# Reading a minibinder's interface with a WXG100 protein

A tryptophan on a loop marks one end of an otherwise largely helical site on the target, a WXG100 family type VII secretion target from a Microthrixaceae bacterium. The binder is a 69-residue design with two helices joined by a loop.

Target sequence: MAQLGLDPEQMTQLSKTMKTEADSMDASAKKIDSKLRSAWWKGKDADKFRGDWEGRHRKALNDAARLLRDAAEHITRQVSEQNQASGH

Starting binder: MLALLIQILIDLDKQLGELLAQSVPADVKSELRILVARIRNLLSRLLRSEKKQVARLRRRRDRERDRDS

Predicted structure:
């Protein structure tokens, strides 16, 4: 099996981008939480939206952010190991 | 792991799109649009990276091995 990896610099940039986007997703979710709390928006539609957001969409965002960070960490570790092992 | 992440982001894009179609306060809608745009940009980058990996692996396998079949 040929030992082909992607360009380590490209993989490192991808990992950094994934971490940055996970942080942005967390920040956006918190901003949406805050805006929903403070909004003059009441009624059945508002209650349903807040419930769906809190119970379903927030969880999906949290799961995605976690997976992004886990994948980024694995990529960083693999690049570091490849750089040390494949210096020739 | 990349394929799973791509599927989760596709699902998120669909979910957030449904929320954007609803009547919500303007500042909530604005933040949702920012989030969707970032997710779509990230998804595009991941799909391009996956296609490059698959294409490289396919070409290398073709050269390296299967000439007997």
């Amino acid at each position: 099996m040929a030992q082909l990896g992607l360009d380590p610099e490209q993989m490192t940039q991808l990992s950094k981008t994934m971490k940055t986007e996970a942080d942005s997703m967390d920040a956006s979710a918190k901003k949406i939480d805050s805006k929903l709390r403070s909004a003059w928006w009441k009624g059945k539609d508002a209650d349903k939206f807040r419930g769906d957001w809190e119970g379903r969409h927030r969880k999906a965002l949290n799961d995605a952010a976690r997976l992004l960070r886990d994948a980024a960490e694995h990529i960083t570790r693999q690049v570091s190991e490849q750089n040390q092992a494949s210096g020739h | 792991m990349l394929a799973l992440l791509i599927q989760i982001l596709i699902d998120l894009d669909k979910q957030l799109g449904e929320l954007l179609a609803q009547s919500v306060p303007a500042d909530v809608k604005s933040e949702l649009r920012i989030l969707v745009a970032r997710i779509r940009n990230l998804l595009s980058r991941l799909l391009r990276s996956e296609k490059k990996q698959v294409a490289r692996l396919r070409r290398r396998r073709d050269r390296e091995r299967d000439r007997d079949s």

All structures and binding effects here are computed by a model, not measured. Each trial makes substitutions in the template, meaning the best binder so far, and is compared with it.

## Trial 1: P to I at position 25, E to D at 31, L to F at 35, L to R at 42

Q: Give me a call on these substitutions: keep, cut, or indifferent?

A: Cut; predicted binding worsens greatly. In the template, P25 rests on target W41, E31 hydrogen-bonds to target S28, L35 meets target M25, S28 and L61, and L42 meets target E21 and L68. The variant cannot be placed reliably. Extra bulk at 35 or charge at 42 could disrupt nonpolar packing, but neither is isolated.

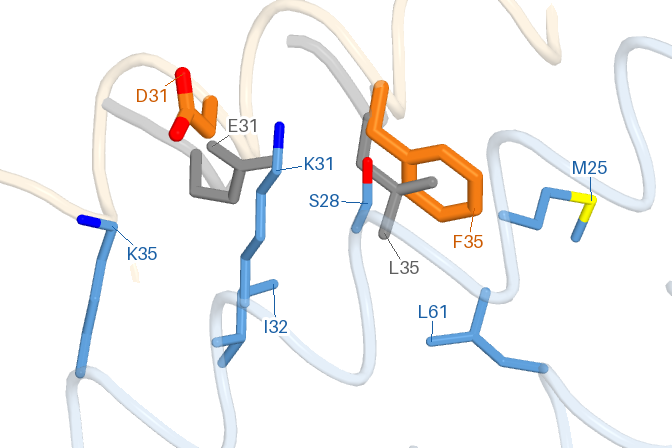
L to F at position 35 and E to D at 31, overlaid on the template's pose near target M25, S28, I32 and L61, with old side chains gray, new ones orange and target residues blue. Dashes in these pictures mark polar contacts in a single prediction; the description keeps to bonds found in a majority of the models.

## Trial 2: V to Q at position 28, E to V at 31, Q to I at 53, R to V at 60

Q: Tell me whether this set binds better or worse than the template.

A: Far worse, the model predicts, and no dependable pose emerges. The template's V28 lies against target K35, L36 and F49, a largely nonpolar patch that may suit glutamine poorly. Valine at 31 also cannot supply the hydrogen bond to target S28. Binder positions 53 and 60 have no steady contacts to lose.

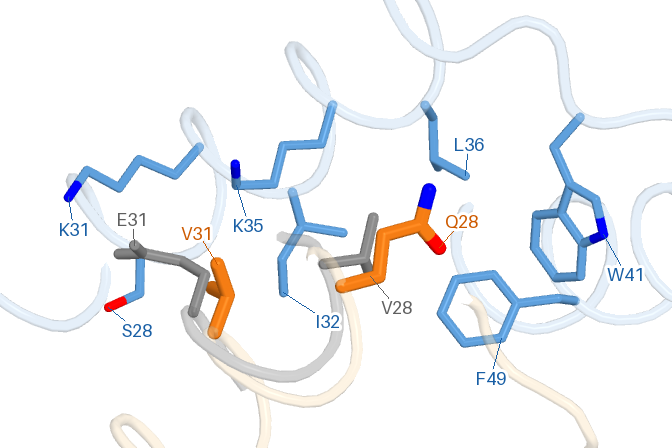
E to V at position 31 and V to Q at 28, with target S28, I32, K35, L36 and F49.

## Trial 3: S to T at position 23

Q: How would threonine here change the interaction?

A: It likely wouldn't change predicted binding. Binder S23, in the loop, grazes target W41, and threonine adds only a light touch on target D45. Binder Q22 gains a hydrogen bond to target D52, with no evident benefit. The template stays.

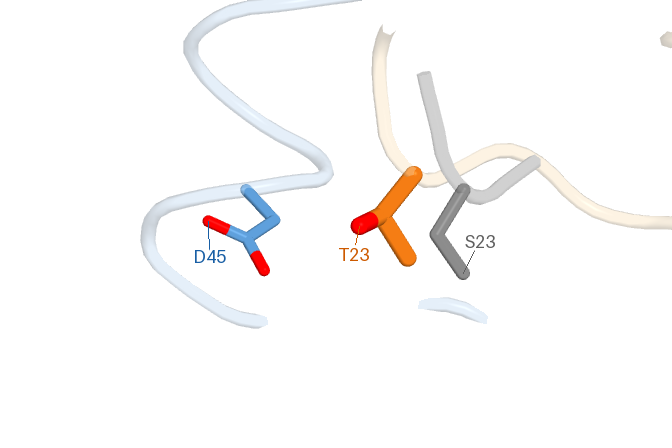
S to T at position 23, beside target D45.

## Trial 4: L to A at position 5, L to N at 12, E to L at 31, Q to K at 53

Q: Should I prioritize this variant when choosing binders to make?

A: No; predicted binding falls. Binder A5 only skims target L67 and L68, and L31 gives up the hydrogen bond to target S28. Binder N12 trades packing on target L61 for a bond to its backbone, while K53 reaches target L4. Burying a polar amide at 12 may cost more than that bond returns, though the effects cannot be separated.

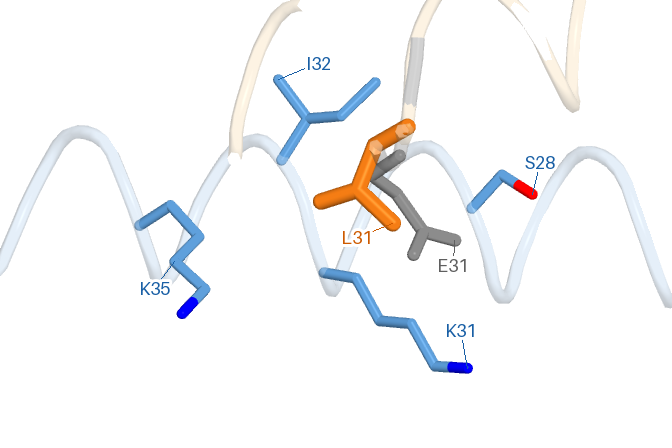
E to L at position 31, with target S28, K31, I32 and K35.

## Trial 5: Q to E at position 22, V to I at 24, D to E at 27, I to D at 34

Q: Does this set strengthen the binder's hold?

A: Yes, it strengthens predicted binding, and all four substitutions enter the template. Binder I24 keeps valine's partners, target W41 and F49, and may cover their rings more fully. Binder E27 stays against target K35, where a longer acidic side chain could approach the positive charge more easily. Binder E22 and D34 make no steady target contact. No single substitution can take the credit.

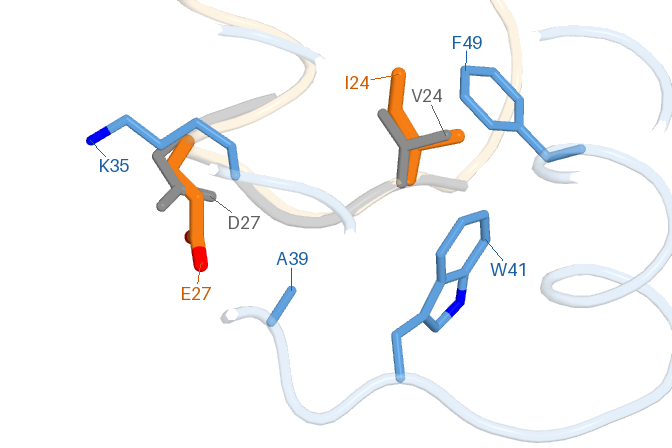
V to I at position 24 and D to E at 27, with target K35, A39, W41 and F49.

## Trial 6: L to F at position 12

Q: What is the call on phenylalanine here: keep, cut, or indifferent?

A: Cut; modelled binding worsens. The ring retains leucine's contacts with target A60 and L61 and adds target M25. However, binder L16, E31 and L46 lose target H57, K35 and L14, respectively, suggesting that the extra bulk disturbs the fit elsewhere.

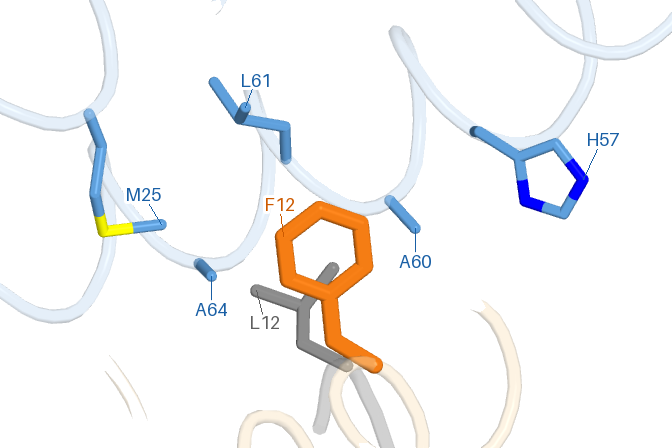
L to F at position 12, among target M25, H57, A60, L61 and A64.

## Trial 7: L to V at position 46

Q: Tell me whether valine leaves binding better or worse than the template's.

A: Neither; predicted binding looks about equal, and the template stays. Binder L46, on the second helix, touches target L14 and M18, which the shorter valine no longer reaches. Those contacts appear dispensable here.

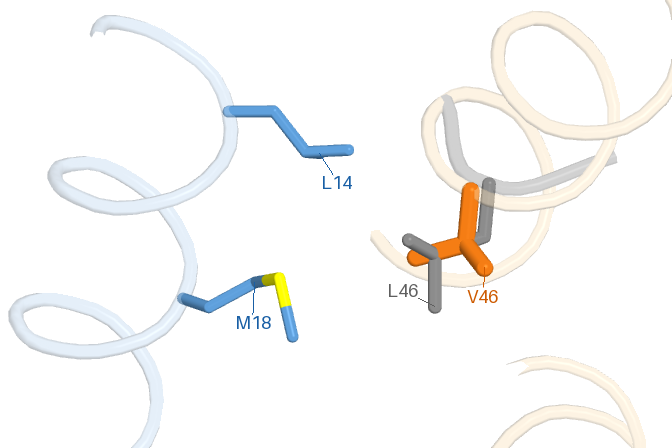
L to V at position 46, with target L14 and M18.

## Trial 8: M to L at position 1, I to W at 8, L to H at 35, R to N at 45

Q: How would these substitutions change the interaction?

A: They are predicted to weaken it greatly, leaving no trustworthy pose. The template's I8 fits against target A64 and L67, where tryptophan may be too large, and histidine at 35 would bring polarity to target M25 and L61. Binder R45's hydrogen bond to target T17 is also at risk, as is binder M1's packing on target A71 and H74.

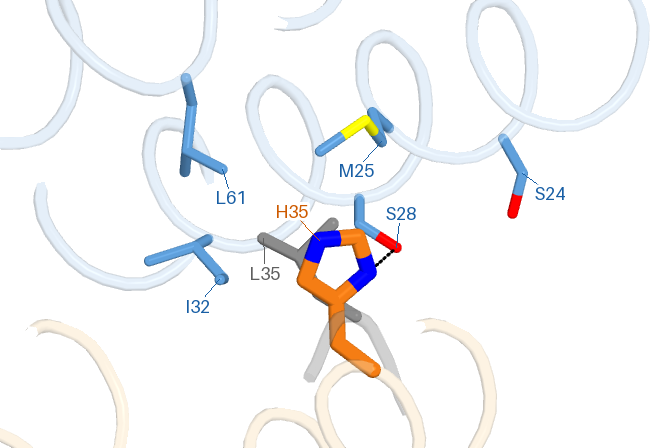
L to H at position 35, with target S24, M25, S28, I32 and L61.

## Trial 9: L to Q at position 9

Q: Should I prioritize this glutamine variant?

A: No; computed binding falls. Binder L9 merely brushes target M25, and glutamine finds no steady partner. Yet the pose shifts, with binder L5 leaving target L67 and L68, and binder I8 leaving target A64. The leucine may help seat the first helix despite making little direct contact.

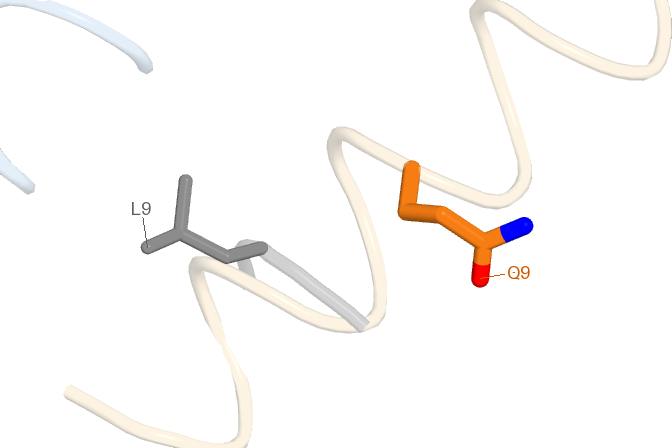
L to Q at position 9, with the old binder overlaid on the new pose.

## Trial 10: L to E at position 2, L to E at 16, L to F at 42, R to M at 45

Q: Does this combination tighten the binder's hold?

A: No, predicted binding gets much weaker. Binder F42 adds contacts with target T17 and M18, but E16 loses target H57, M45 loses the hydrogen bond to target T17, and E2 has no steady partner. The pose moves, parting binder L12 from target A60. Replacing two leucines with charges may unsettle the first helix.

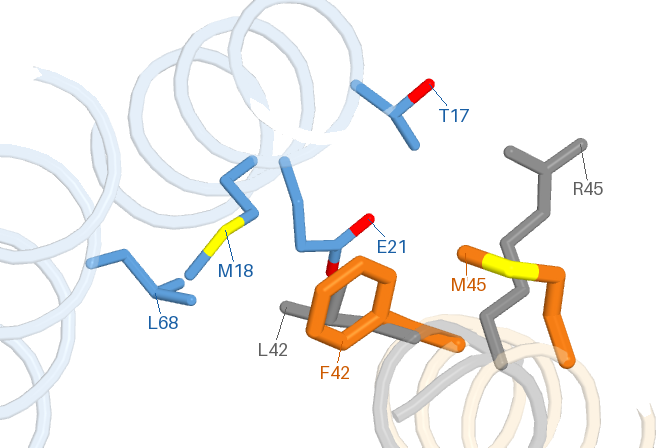
L to F at position 42 and R to M at 45, with target T17, M18, E21 and L68.

## Trial 11: L to Y at position 32

Q: Give me a call on tyrosine here: keep, cut, or indifferent?

A: Cut; predicted binding worsens sharply. Binder L32 lightly touches target I32, whereas tyrosine presses against target F49 and W53. These added contacts do not explain the loss. Perhaps the ring crowds the interface or buries its hydroxyl without a partner.

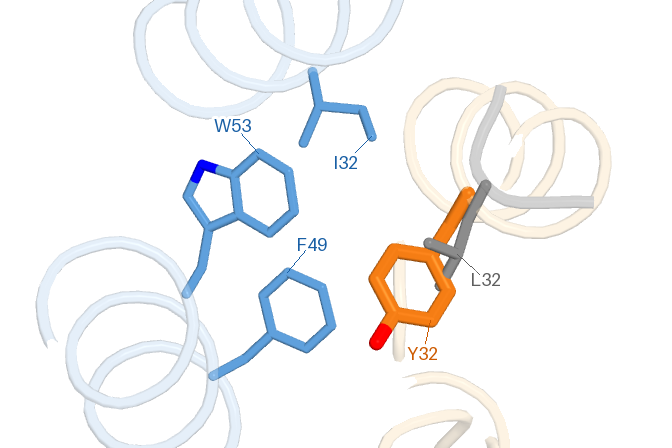
L to Y at position 32, with target I32, F49 and W53.

## Trial 12: S to D at position 49

Q: Does aspartate leave binding better or worse than the template's?

A: Neither; modelled binding is about equal, so serine stays. Both side chains only skim target L6 and L14, with aspartate also grazing target L4. The new charge probably remains exposed enough to water to cost little.

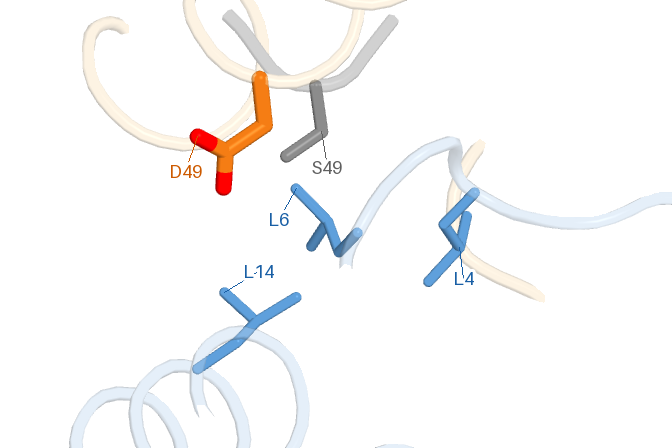
S to D at position 49, with target L4, L6 and L14.

## Trial 13: L to K at position 4, L to A at 5, L to Q at 16, Q to A at 53

Q: How would this set change the interaction?

A: It is expected to weaken it. Binder K4 and A5 only graze target L67, which both leucines pack against. Binder Q16 meets target L61 instead of H57, and binder Q15 loses its hydrogen bond to that histidine. A less hydrophobic first helix may be responsible, but no one position is singled out.

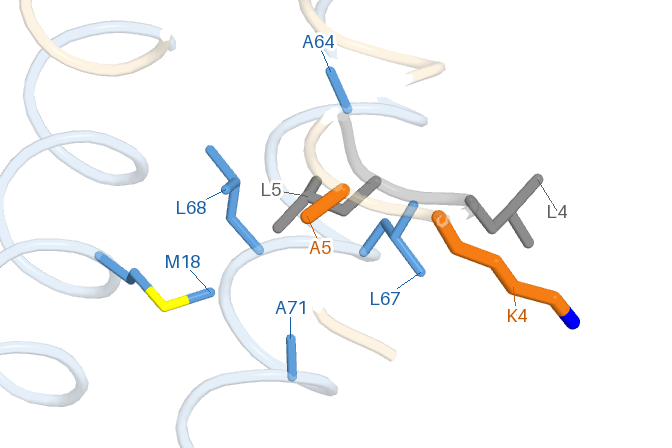
L to A at position 5 and L to K at 4, with target M18, A64, L67, L68 and A71.

## Trial 14: I to A at position 8, L to F at 12, S to P at 23, K to E at 52

Q: Should this variant move up my list of binders to make?

A: No; predicted binding falls. Alanine at 8 keeps little of isoleucine's contact with target A64 and L67, while binder P23 and E52 make only glancing contacts. Phenylalanine at 12, already unfavorable alone, could account for the loss, and binder L16 again parts from target H57.

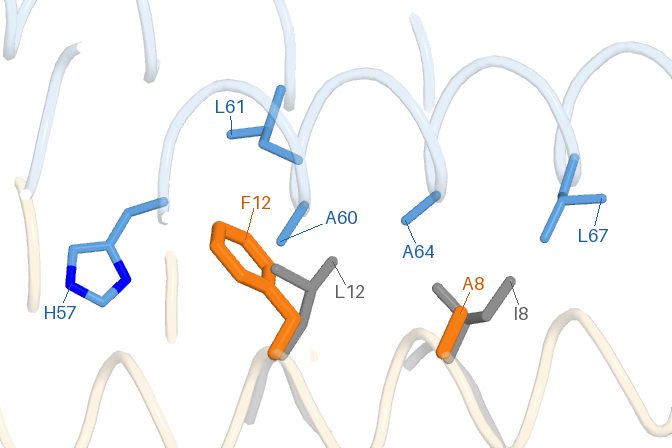
L to F at position 12 and I to A at 8, with target H57, A60, L61, A64 and L67.

## Trial 15: L to M at position 16, E to Q at 31, S to H at 49, E to D at 50

Q: Do these substitutions strengthen the hold on the target?

A: No, computed binding stays roughly level, and the template is unchanged. Binder M16 keeps target H57 and adds L61. Binder Q31 retains target K31, I32 and K35, suggesting that a negative charge there is not essential. Binder H49 settles on target L6 and L14 without a net gain, and D50 has no steady contact.

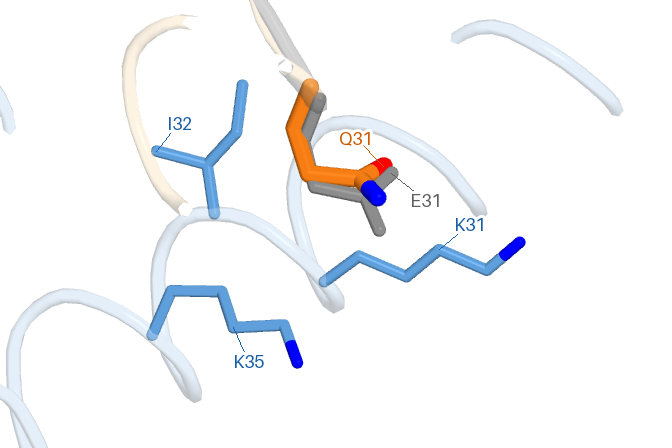
E to Q at position 31, with target K31, I32 and K35.

## Trial 16: L to Y at position 2, L to I at 4, L to F at 16, L to G at 46

Q: Keep, cut, or indifferent on this combination?

A: Cut; predicted binding worsens. Binder Y2 gains target L4 and I75, and F16 adds target L61, but I4 loosens against target L67 and G46 loses target L14 and M18. Valine at 46 sheds those same contacts harmlessly, so any cost from glycine more plausibly comes from destabilizing the helix.

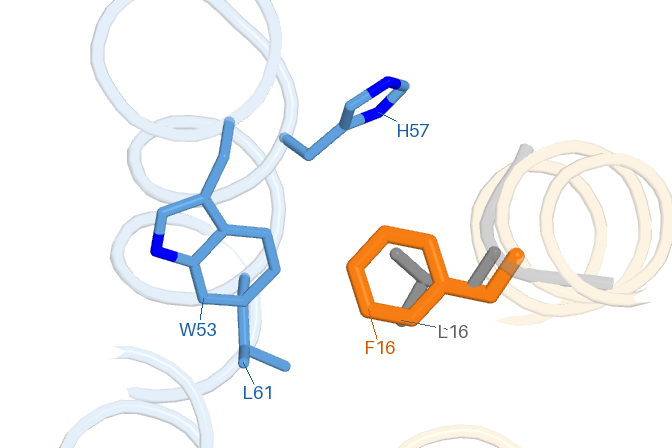
L to F at position 16, with target W53, H57 and L61.

## Trial 17: L to I at position 9, S to A at 23, P to T at 25, R to H at 38

Q: Tell me whether this variant binds better or worse than the template.

A: Far worse by prediction, with no reliable placement. The template's P25 nestles against target A39 and W41, and its R38 hydrogen-bonds to target S24. Losing proline's rigidity or arginine's reach could matter, as could reshaping position 9, but the cause is unresolved.

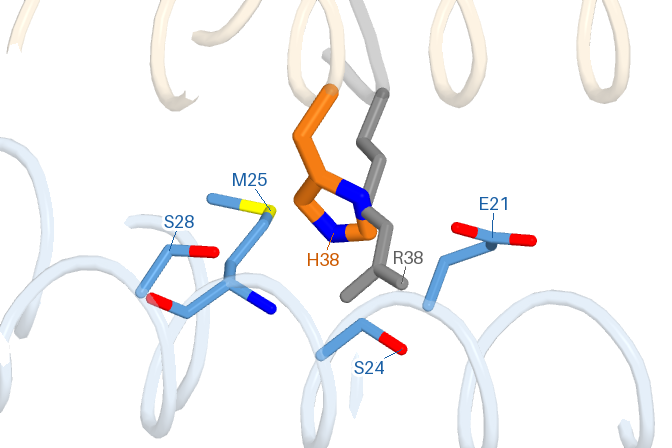
R to H at position 38, with target E21, S24, M25 and S28.

## Trial 18: L to P at position 5

Q: How would proline here change the interaction?

A: It is predicted to strengthen it, and proline joins the template. Binder L5 packs against target L67 and L68, whereas P5 meets target M18, and binder L2 gains target L14. Proline usually disrupts helices but is often tolerated in their first turn. Here it may redirect the binder's N-terminus toward a better fit.

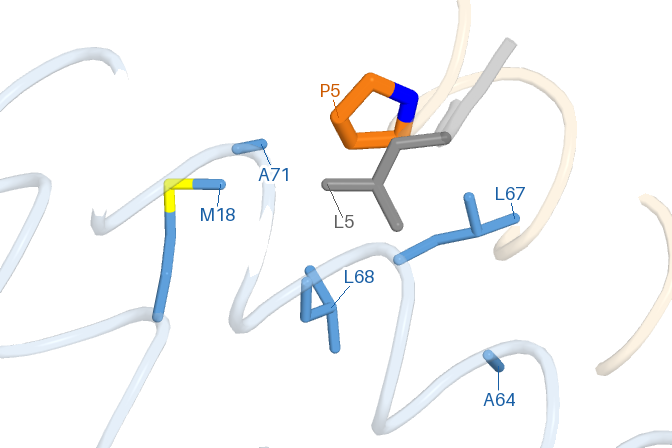
L to P at position 5, with target M18, A64, L67, L68 and A71.

## Trial 19: P to K at position 5, L to R at 12, E to D at 22, R to Q at 38

Q: Should I prioritize this set of substitutions?

A: No; predicted binding falls steeply, and the pose becomes uncertain. Arginine at 12 would bring a large, charged side chain to target A60 and L61, while lysine replaces the favorable proline beside target M18. These seem likelier causes than changing binder E22 and R38, which scarcely touch the target in this template.

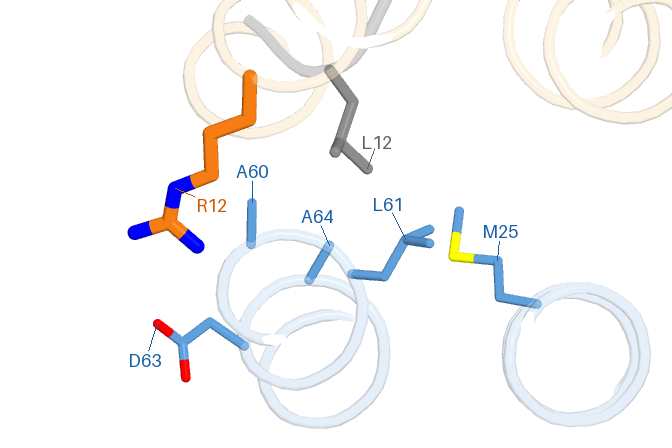
L to R at position 12, overlaid on the template's pose near target M25, A60, L61, D63 and A64.

## The resulting design

The best design comes from trial 18 and is predicted to bind far better than the start, with a confidently modelled interface. It carries L to P at position 5, Q to E at 22, V to I at 24, D to E at 27 and I to D at 34.

Final binder: MLALPIQILIDLDKQLGELLAESIPAEVKSELRDLVARIRNLLSRLLRSEKKQVARLRRRRDRERDRDS

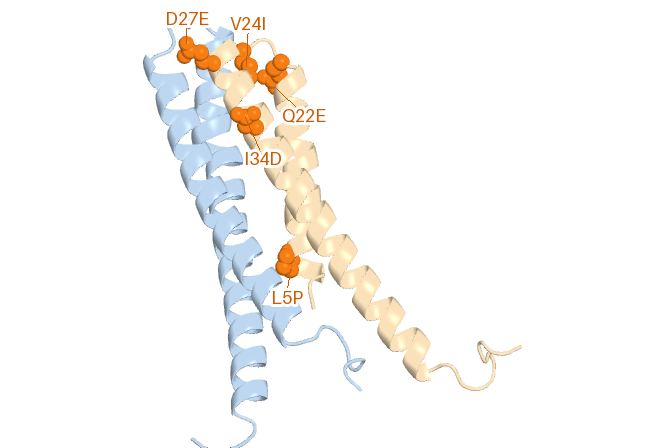
The whole final complex, with the target pale blue, the binder pale orange and side chains that differ from the start as orange spheres.

## What this target wants from a binder

The predictions favor medium-sized aliphatic side chains along both helices. On the first, binder I8 meets target A64 and L67, L12 meets target A60 and L61, and L16 and L19 flank target H57, which hydrogen-bonds to binder Q15. Proline is preferred to leucine at position 5, beside target M18. On the second helix, binder V28, L35 and L42 cover target L36, M25 and L68, respectively, although these positions are tested only in groups.

Around the loop, the favored arrangement puts binder I24 and P25 against target W41, with binder E27 beside target K35. This evidence also comes from grouped substitutions. Binder positions 23, 46 and 49 tolerate modest changes.

The clearest things to avoid, each unfavorable alone, are phenylalanine at 12, tyrosine at 32 and glutamine at 9. Grouped trials also argue against polar or charged residues at 12, 16, 28, 35 and 42. Larger rings repeatedly add contacts without improving the design, so the predictions favor a close nonpolar fit over extra bulk.